# Antibody Fv design against mouse RNA-binding protein 12B-A

The target is RNA-binding protein 12B-A (Rbm12b1) from Mus musculus.

Target sequence: FYVHLKNLSLNTNKRDLRNLFRDTDLTNDQIKFVYKDERRTRYAFVMFKNQKDYNTALGLHKTVLQYRPVLIDPVSR

Starting Fv sequences: VH: QVQLVQSGAEVKKPGASVKVSCKGSGYTFTDYYMHWVRQAPGQRLEWIGEINPYSGDTKYNQKFKGRVTLTVDISASTAYMELSSLRSEDTAVYYCARDEGYYEAFDIWGQGTLVTVSS VL: DVVMTQSPLSLPVTPGEPASISCRSSQSLVYSEGYTYLSWYLQKPGQSPQLLIYKVSNRDSGVPDRFSGSGSGTDFTLKISRVEAEDVGVYYCMQGTHWPYTFGQGTKVEIK

Every structure and outcome described here is a computed prediction, and none comes from a binding measurement.

## The CDR-H3 loop

In trial 1, the predicted effect of H:G101D+H:E104D on binding is negative. (H: and L: mark the binder's heavy and light chains, target residues have no prefix, and each chain is numbered sequentially.) The changes replace a flexible glycine in CDR-H3 with an acid and shorten an existing acid. Neither this variant nor the starting design is placed reliably on the target, so contacts cannot explain the result. The starting design remains the current lead.

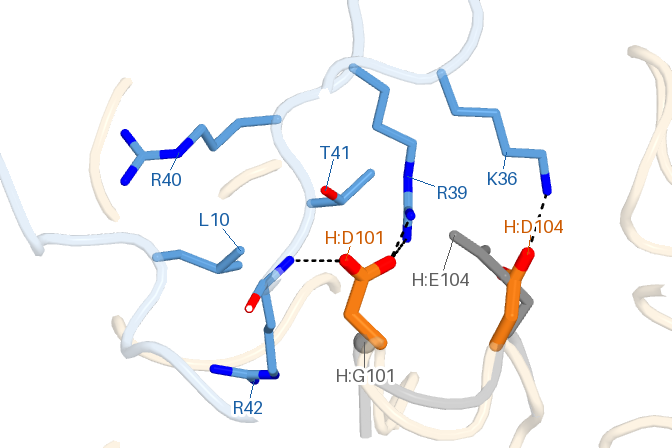
H:G101D+H:E104D, with old side chains in gray, new ones in orange, and target residues including K36, R39 and R42 in blue. Only one of the repeated predictions is pictured each time, with dashes for its possible hydrogen bonds; a bond that most other predictions lack is treated as absent in the text.

In trial 2, H:E104W is predicted to be an affinity-reducing change. A bulky aromatic ring takes the place of the acid, and the binding mode stays unresolved.

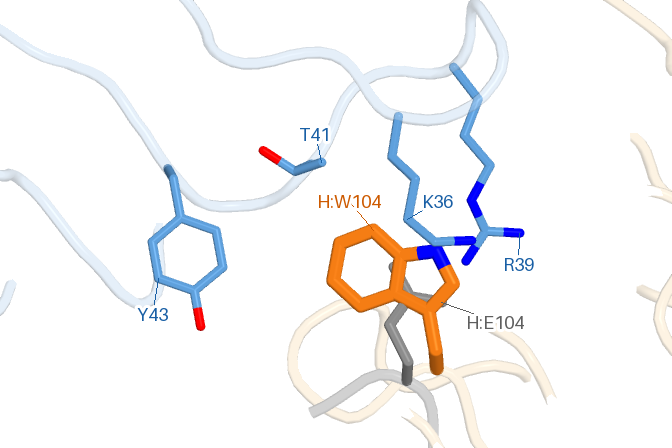
H:E104W with target K36, R39, T41 and Y43.

In trial 3, the binder with H:E104N is a weaker predicted hit than the current lead. A small, neutral amide at this position also fails to give a dependable model of the complex, and the glutamate stays.

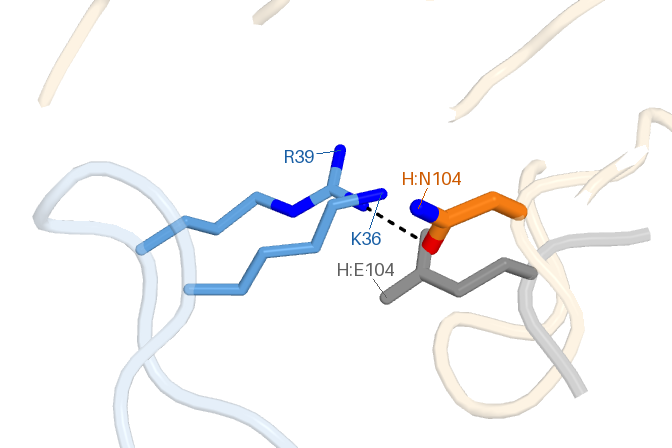
H:E104N with target K36 and R39.

In trial 4, the computed effect of H:E100S+H:E104D on binding is negative. The loop loses one acid and has another shortened, but its position on the target is too uncertain to interpret.

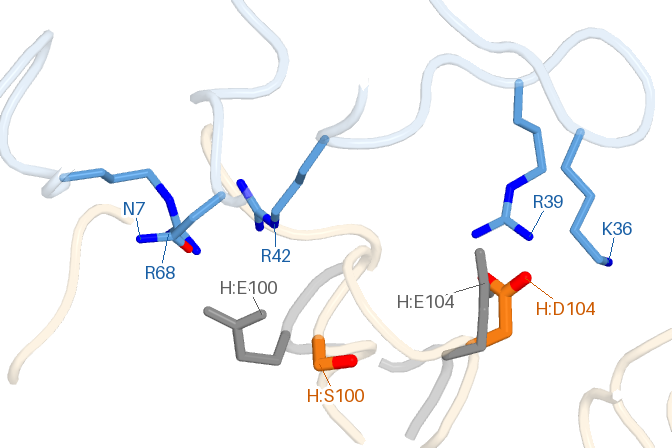
H:E100S+H:E104D with target N7, K36, R39, R42 and R68.

In trial 5, H:Y103D+H:E104D is predicted to be slightly affinity-enhancing, and the variant becomes the current lead. The complex now has a defined arrangement, in which H:D104 lies against target K36 and forms salt bridges with K36 and R39. H:D103 makes no consistent contact. A carboxylate suits this basic target loop, but H:E104D is also present in the unfavorable trials 1 and 4, so any benefit appears to depend on the neighboring residues.

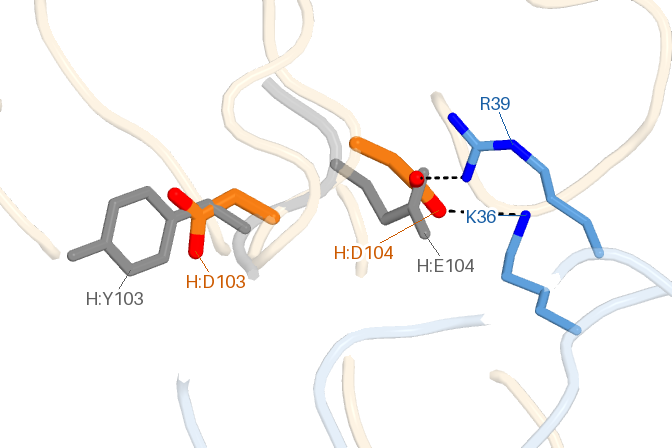
H:Y103D+H:E104D with target K36 and R39.

## CDR-H3 and the neighboring H1 and L1 loops

In trial 6, the binder with H:Y32I is probably a weaker hit than the current lead, according to the prediction. H:Y32 in CDR-H1 hydrogen-bonds to target R68, which an isoleucine side chain cannot do. That loss may contribute, although the variant has no reliable placement in which to check it.

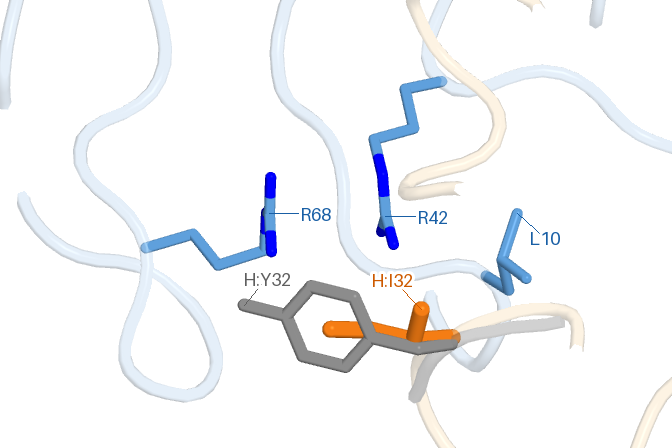
H:Y32I with target L10, R42 and R68.

In trial 7, the modelled effect of H:Y102W+H:D103G on binding is negative. In the current lead, H:Y102 rests against target K6, N7, R42 and Y43, and its backbone hydrogen-bonds to Y43. The variant no longer settles into a clear binding mode. The larger ring may fit poorly, or glycine may loosen the loop, and the trial does not separate these possibilities.

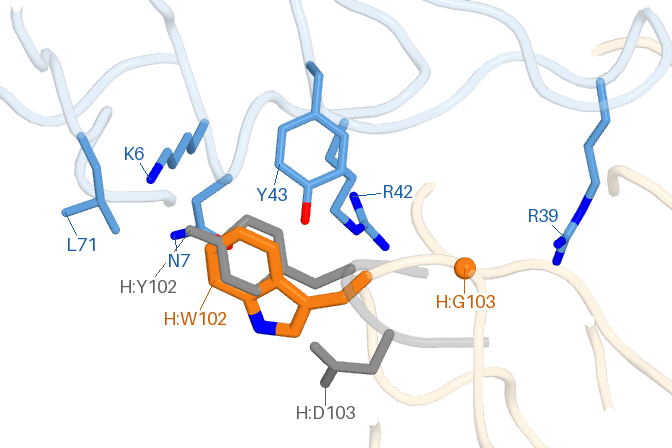
H:Y102W+H:D103G with target residues including K6, N7, R42 and Y43.

In trial 8, H:D103Y is predicted to be an affinity-neutral change and is not kept. Neither side chain engages the target consistently. The adjacent H:D104 loses its close packing with K36 while retaining its salt bridges, so the extra negative charge at H:103 appears dispensable.

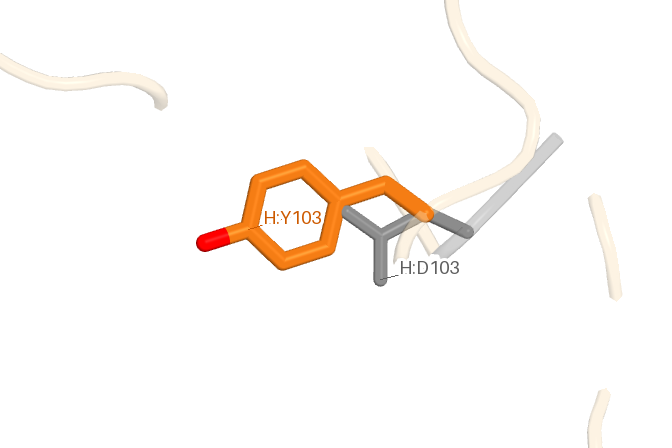
H:D103Y, with no target residue near enough to be drawn.

In trial 9, the binder with H:D103F is a slightly stronger predicted hit than the current lead and replaces it. Phenylalanine makes no persistent target contact either, and packing is lost between H:Y102 and target R42 and between H:D104 and target K36. The contacts do not account for the small gain.

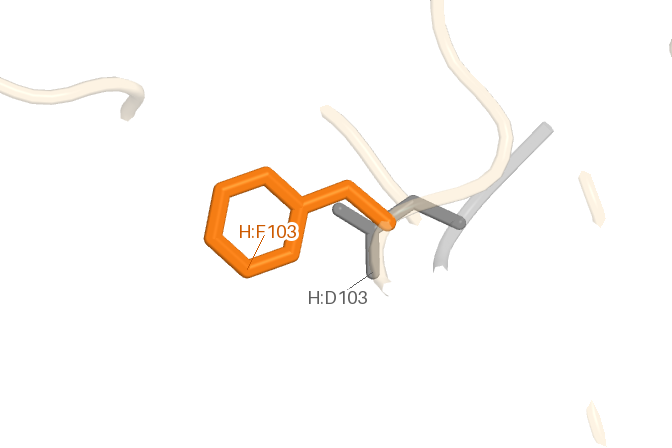
H:D103F, with no target residue in drawing range.

In trial 10, the predicted effect of H:E100D+H:F103Y on binding is negative. H:E100 forms a salt bridge with target R68 and hydrogen-bonds through its backbone to R42. Aspartate keeps the backbone bond but loses the salt bridge, plausibly because its reach is shorter. H:Y102 regains its packing against R42, and H:103 stays unengaged. Either change could contribute to the decline.

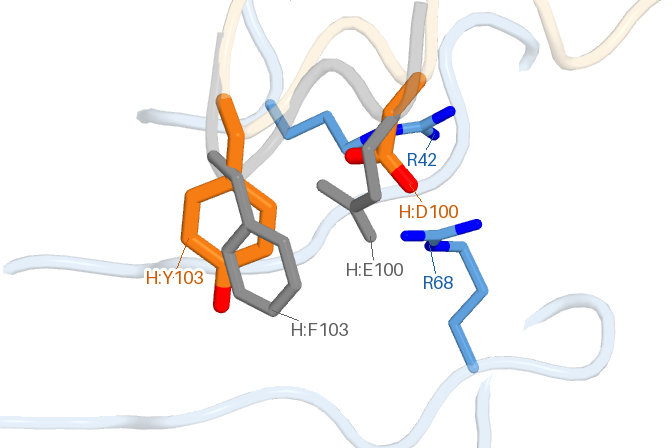
H:E100D+H:F103Y with target R42 and R68.

In trial 11, H:F103Y+L:S39N is computed to reduce affinity. Neither original residue holds a contact with the target, yet the variant cannot be placed with confidence. Since the tyrosine is compatible with a defined complex in trial 8, an indirect effect of the larger asparagine in CDR-L1 is the likelier cause.

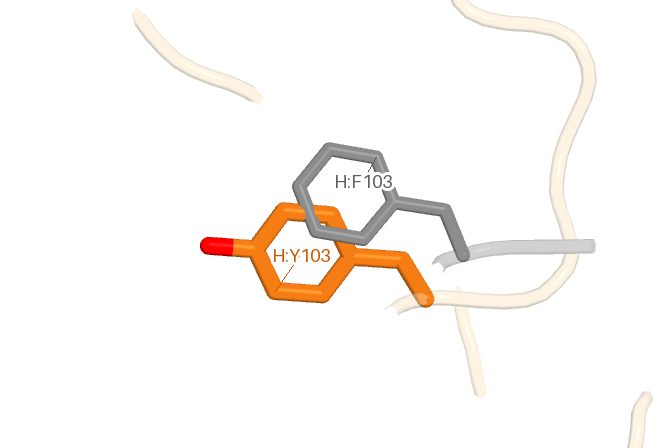
The H:F103Y change, with no target residue close enough to show.

In trial 12, the binder with H:T28I+H:F103Y is a slightly weaker predicted hit than the current lead. H:T28 in CDR-H1 only grazes target Y67, whereas the more hydrophobic isoleucine packs against it. H:103 again has no stable partner on the target. The added packing brings no net benefit in this combination, and both changes are dropped.

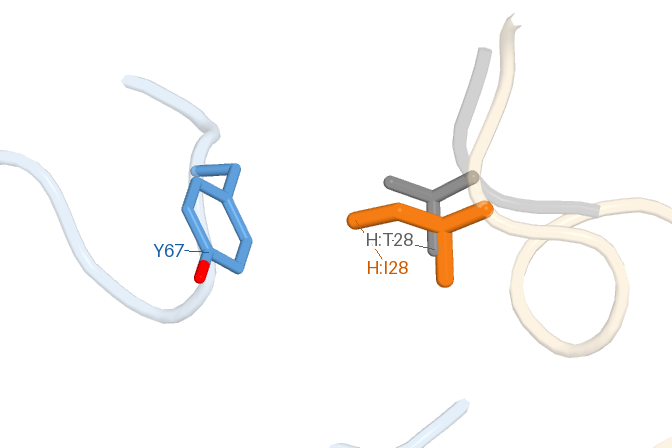
H:T28I with target Y67.

## CDR-H2, the base of CDR-H3 and the light-chain loops

In trial 13, the predicted effect of H:Y54S+H:D57Y+H:F103Y+L:E33Y+L:Y35N on binding is positive, and all five changes enter the current lead. In CDR-H2, the packing of H:Y54 against target N11 gives way to a serine that just brushes L10 and N11. H:Y57 lies against target E38 and R39, where the aspartate has no lasting contact. A tyrosine can cover the aliphatic parts of these long side chains without bringing a negative charge toward E38.

In CDR-L1, L:Y33 gains packing against target F45, while L:N35 gives up the tyrosine's marginal contacts with target H4, K6 and Y43. H:Y103 remains unengaged, and L:W99 loses its packing against D37. The new aromatic contacts are a plausible source of the gain, but no single change can be credited.

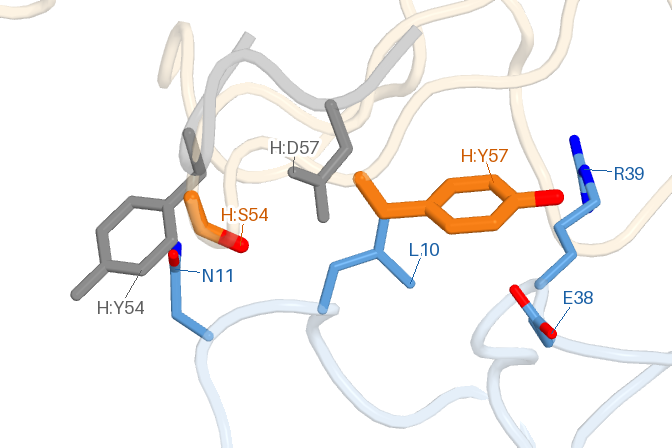
H:Y54S+H:D57Y with target L10, N11, E38 and R39.

In trial 14, H:D99Y is predicted to be a strongly affinity-reducing change. H:D99, at the base of CDR-H3, forms a salt bridge with target R39, and with tyrosine in its place the binding mode becomes uncertain. This isolated change suggests that the site needs a compact acid, although lost charge and added bulk cannot be told apart.

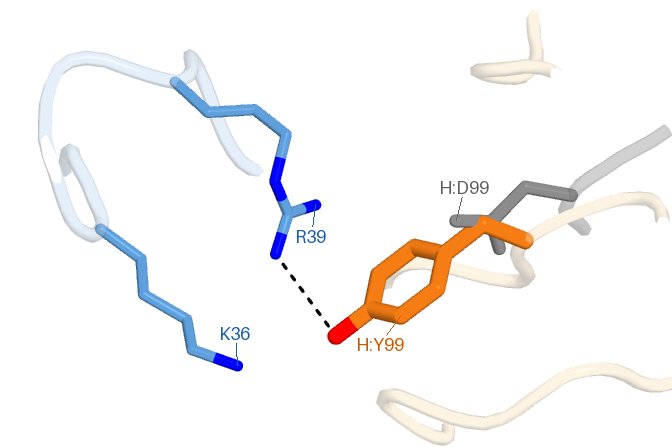
H:D99Y with target K36 and R39.

In trial 15, the binder with L:Y33D+L:K55G+L:H98R is a far stronger predicted hit than the current lead and takes its place. The changes fall in CDR-L1, CDR-L2 and CDR-L3, respectively. None of the new residues contacts the target consistently, and the packing of L:Y33 against F45 disappears.

Elsewhere, hydrogen bonds form from H:S54 to the backbone of target L10, from H:Y102 to N7 and from L:Y31 to D37. H:E100 loses both its backbone bond to R42 and its salt bridge with R68. This pattern suggests that the three changes, taken together, act indirectly by altering how the Fv sits on the target. It also indicates that the F45 and H:E100 contacts are not essential.

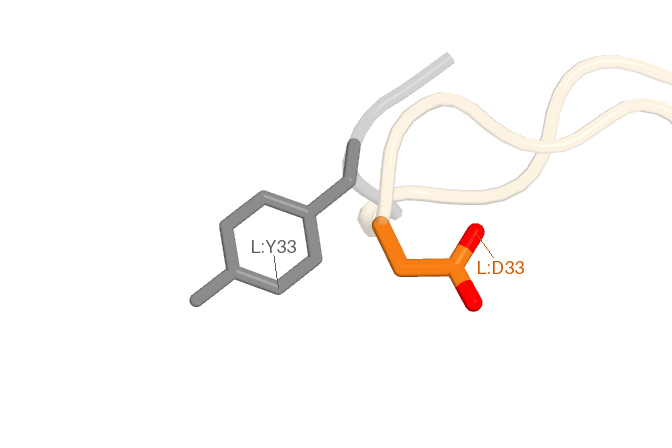
L:Y33D, with the old binder overlaid on the new pose and no target residue near enough to be drawn.

## Aromatic residues of CDR-H1 and CDR-L3

In trial 16, the computed effect of H:Y33E+L:W99N on binding is strongly negative. H:Y33 packs against target L10 and R39 and hydrogen-bonds to the backbone of R40, while L:W99 covers D37, E38 and R39. Glutamate offers only a salt bridge with R39, and asparagine makes no sustained contact.

Other contacts also shift. H:S54 trades its bond to the L10 backbone for one to N11, and L:Y31 stops packing against D37. The H:E100 backbone bonds to R42 again, and H:Y102 gains a bond to the N7 backbone. These polar contacts apparently cannot make up for the two aromatic surfaces, and the variant is discarded.

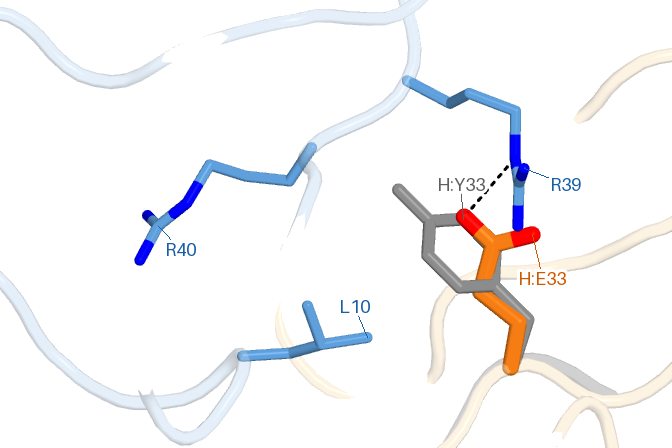
H:Y33E with target L10, R39 and R40.

In trial 17, H:Y33Q is predicted to reduce affinity sharply. Glutamine packs against target R39 and hydrogen-bonds to it, but the contacts with L10 and the R40 backbone are gone. H:Y57 also loses its packing against E38 and R39, H:S54 again switches from L10 to N11, and H:D104 gains packing against K36. With L:W99 intact, replacing H:Y33 is enough for a large loss. Both substitutions at this position fit the inference that the tyrosine matters because it spans two target loops, whereas its replacements engage only R39.

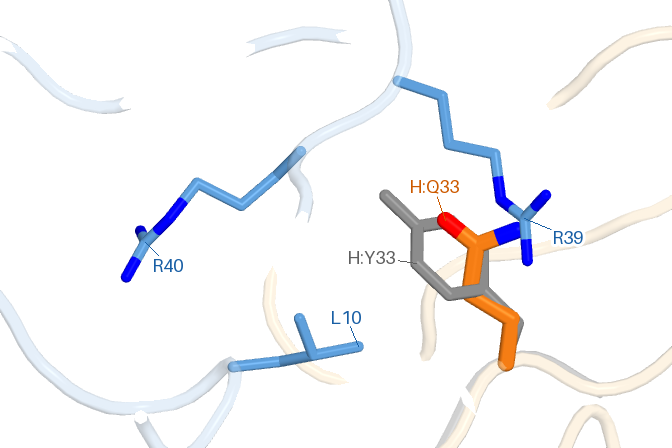
H:Y33Q with target L10, R39 and R40.

## The whole interface

The best design overall is the variant from trial 15. It is predicted to bind far better than the starting design, with moderate confidence in the modelled interface. It carries H:Y54S+H:D57Y+H:E104D+L:E33D+L:Y35N+L:K55G+L:H98R, and H:103 is back to its original tyrosine.

Final Fv sequences: VH: QVQLVQSGAEVKKPGASVKVSCKGSGYTFTDYYMHWVRQAPGQRLEWIGEINPSSGYTKYNQKFKGRVTLTVDISASTAYMELSSLRSEDTAVYYCARDEGYYDAFDIWGQGTLVTVSS VL: DVVMTQSPLSLPVTPGEPASISCRSSQSLVYSDGNTYLSWYLQKPGQSPQLLIYGVSNRDSGVPDRFSGSGSGTDFTLKISRVEAEDVGVYYCMQGTRWPYTFGQGTKVEIK

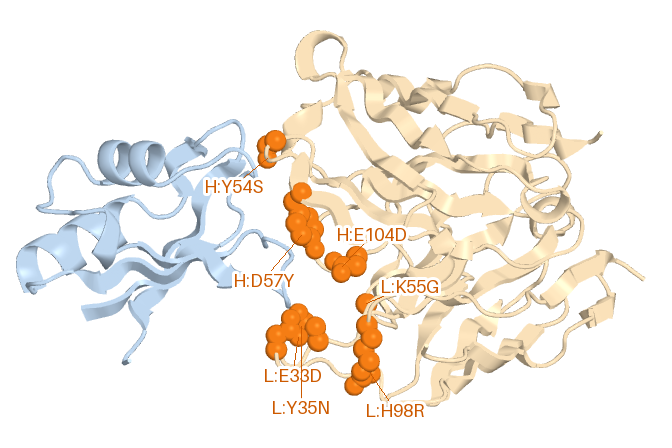
The final complex, with the target in pale blue, the binder in pale orange and side chains that differ from the start as orange spheres.

The predictions favor a binder that surrounds the target's K36–R40 loop with both acids and aromatic rings. Target R39 is central, forming salt bridges with H:E50, H:D99 and H:D104 and packing against H:Y33, H:Y57 and L:W99. Target K36 pairs with H:D104, lies against L:Y31 and L:Y37, and hydrogen-bonds to the L:G96 backbone, while L:Y31 also bonds to D37. The clearest evidence from single changes supports tyrosine at H:33 and aspartate at H:99.

On the adjoining surface, the model favors tyrosine at H:102 against target N7, R42 and Y43, and probably tyrosine at H:32 for its bond to R68. H:D31 forms salt bridges with R42 and R68, and the small hydroxyl residues H:T30 and H:S54 bond to N11 and the L10 backbone, respectively. Several of these residues, including H:T30, H:D31 and H:E50, are never varied, so their roles rest on the modelled contacts alone.

The predictions argue against replacing the H:Y33 ring with glutamine or glutamate, putting a bulky neutral residue at H:99, or using tryptophan or asparagine at H:104. Added packing at target Y67 or F45 is not a dependable route to a better design. L:D33, L:G55 and L:R98 are best kept as a set, since they accompany a large predicted gain without any lasting contact of their own.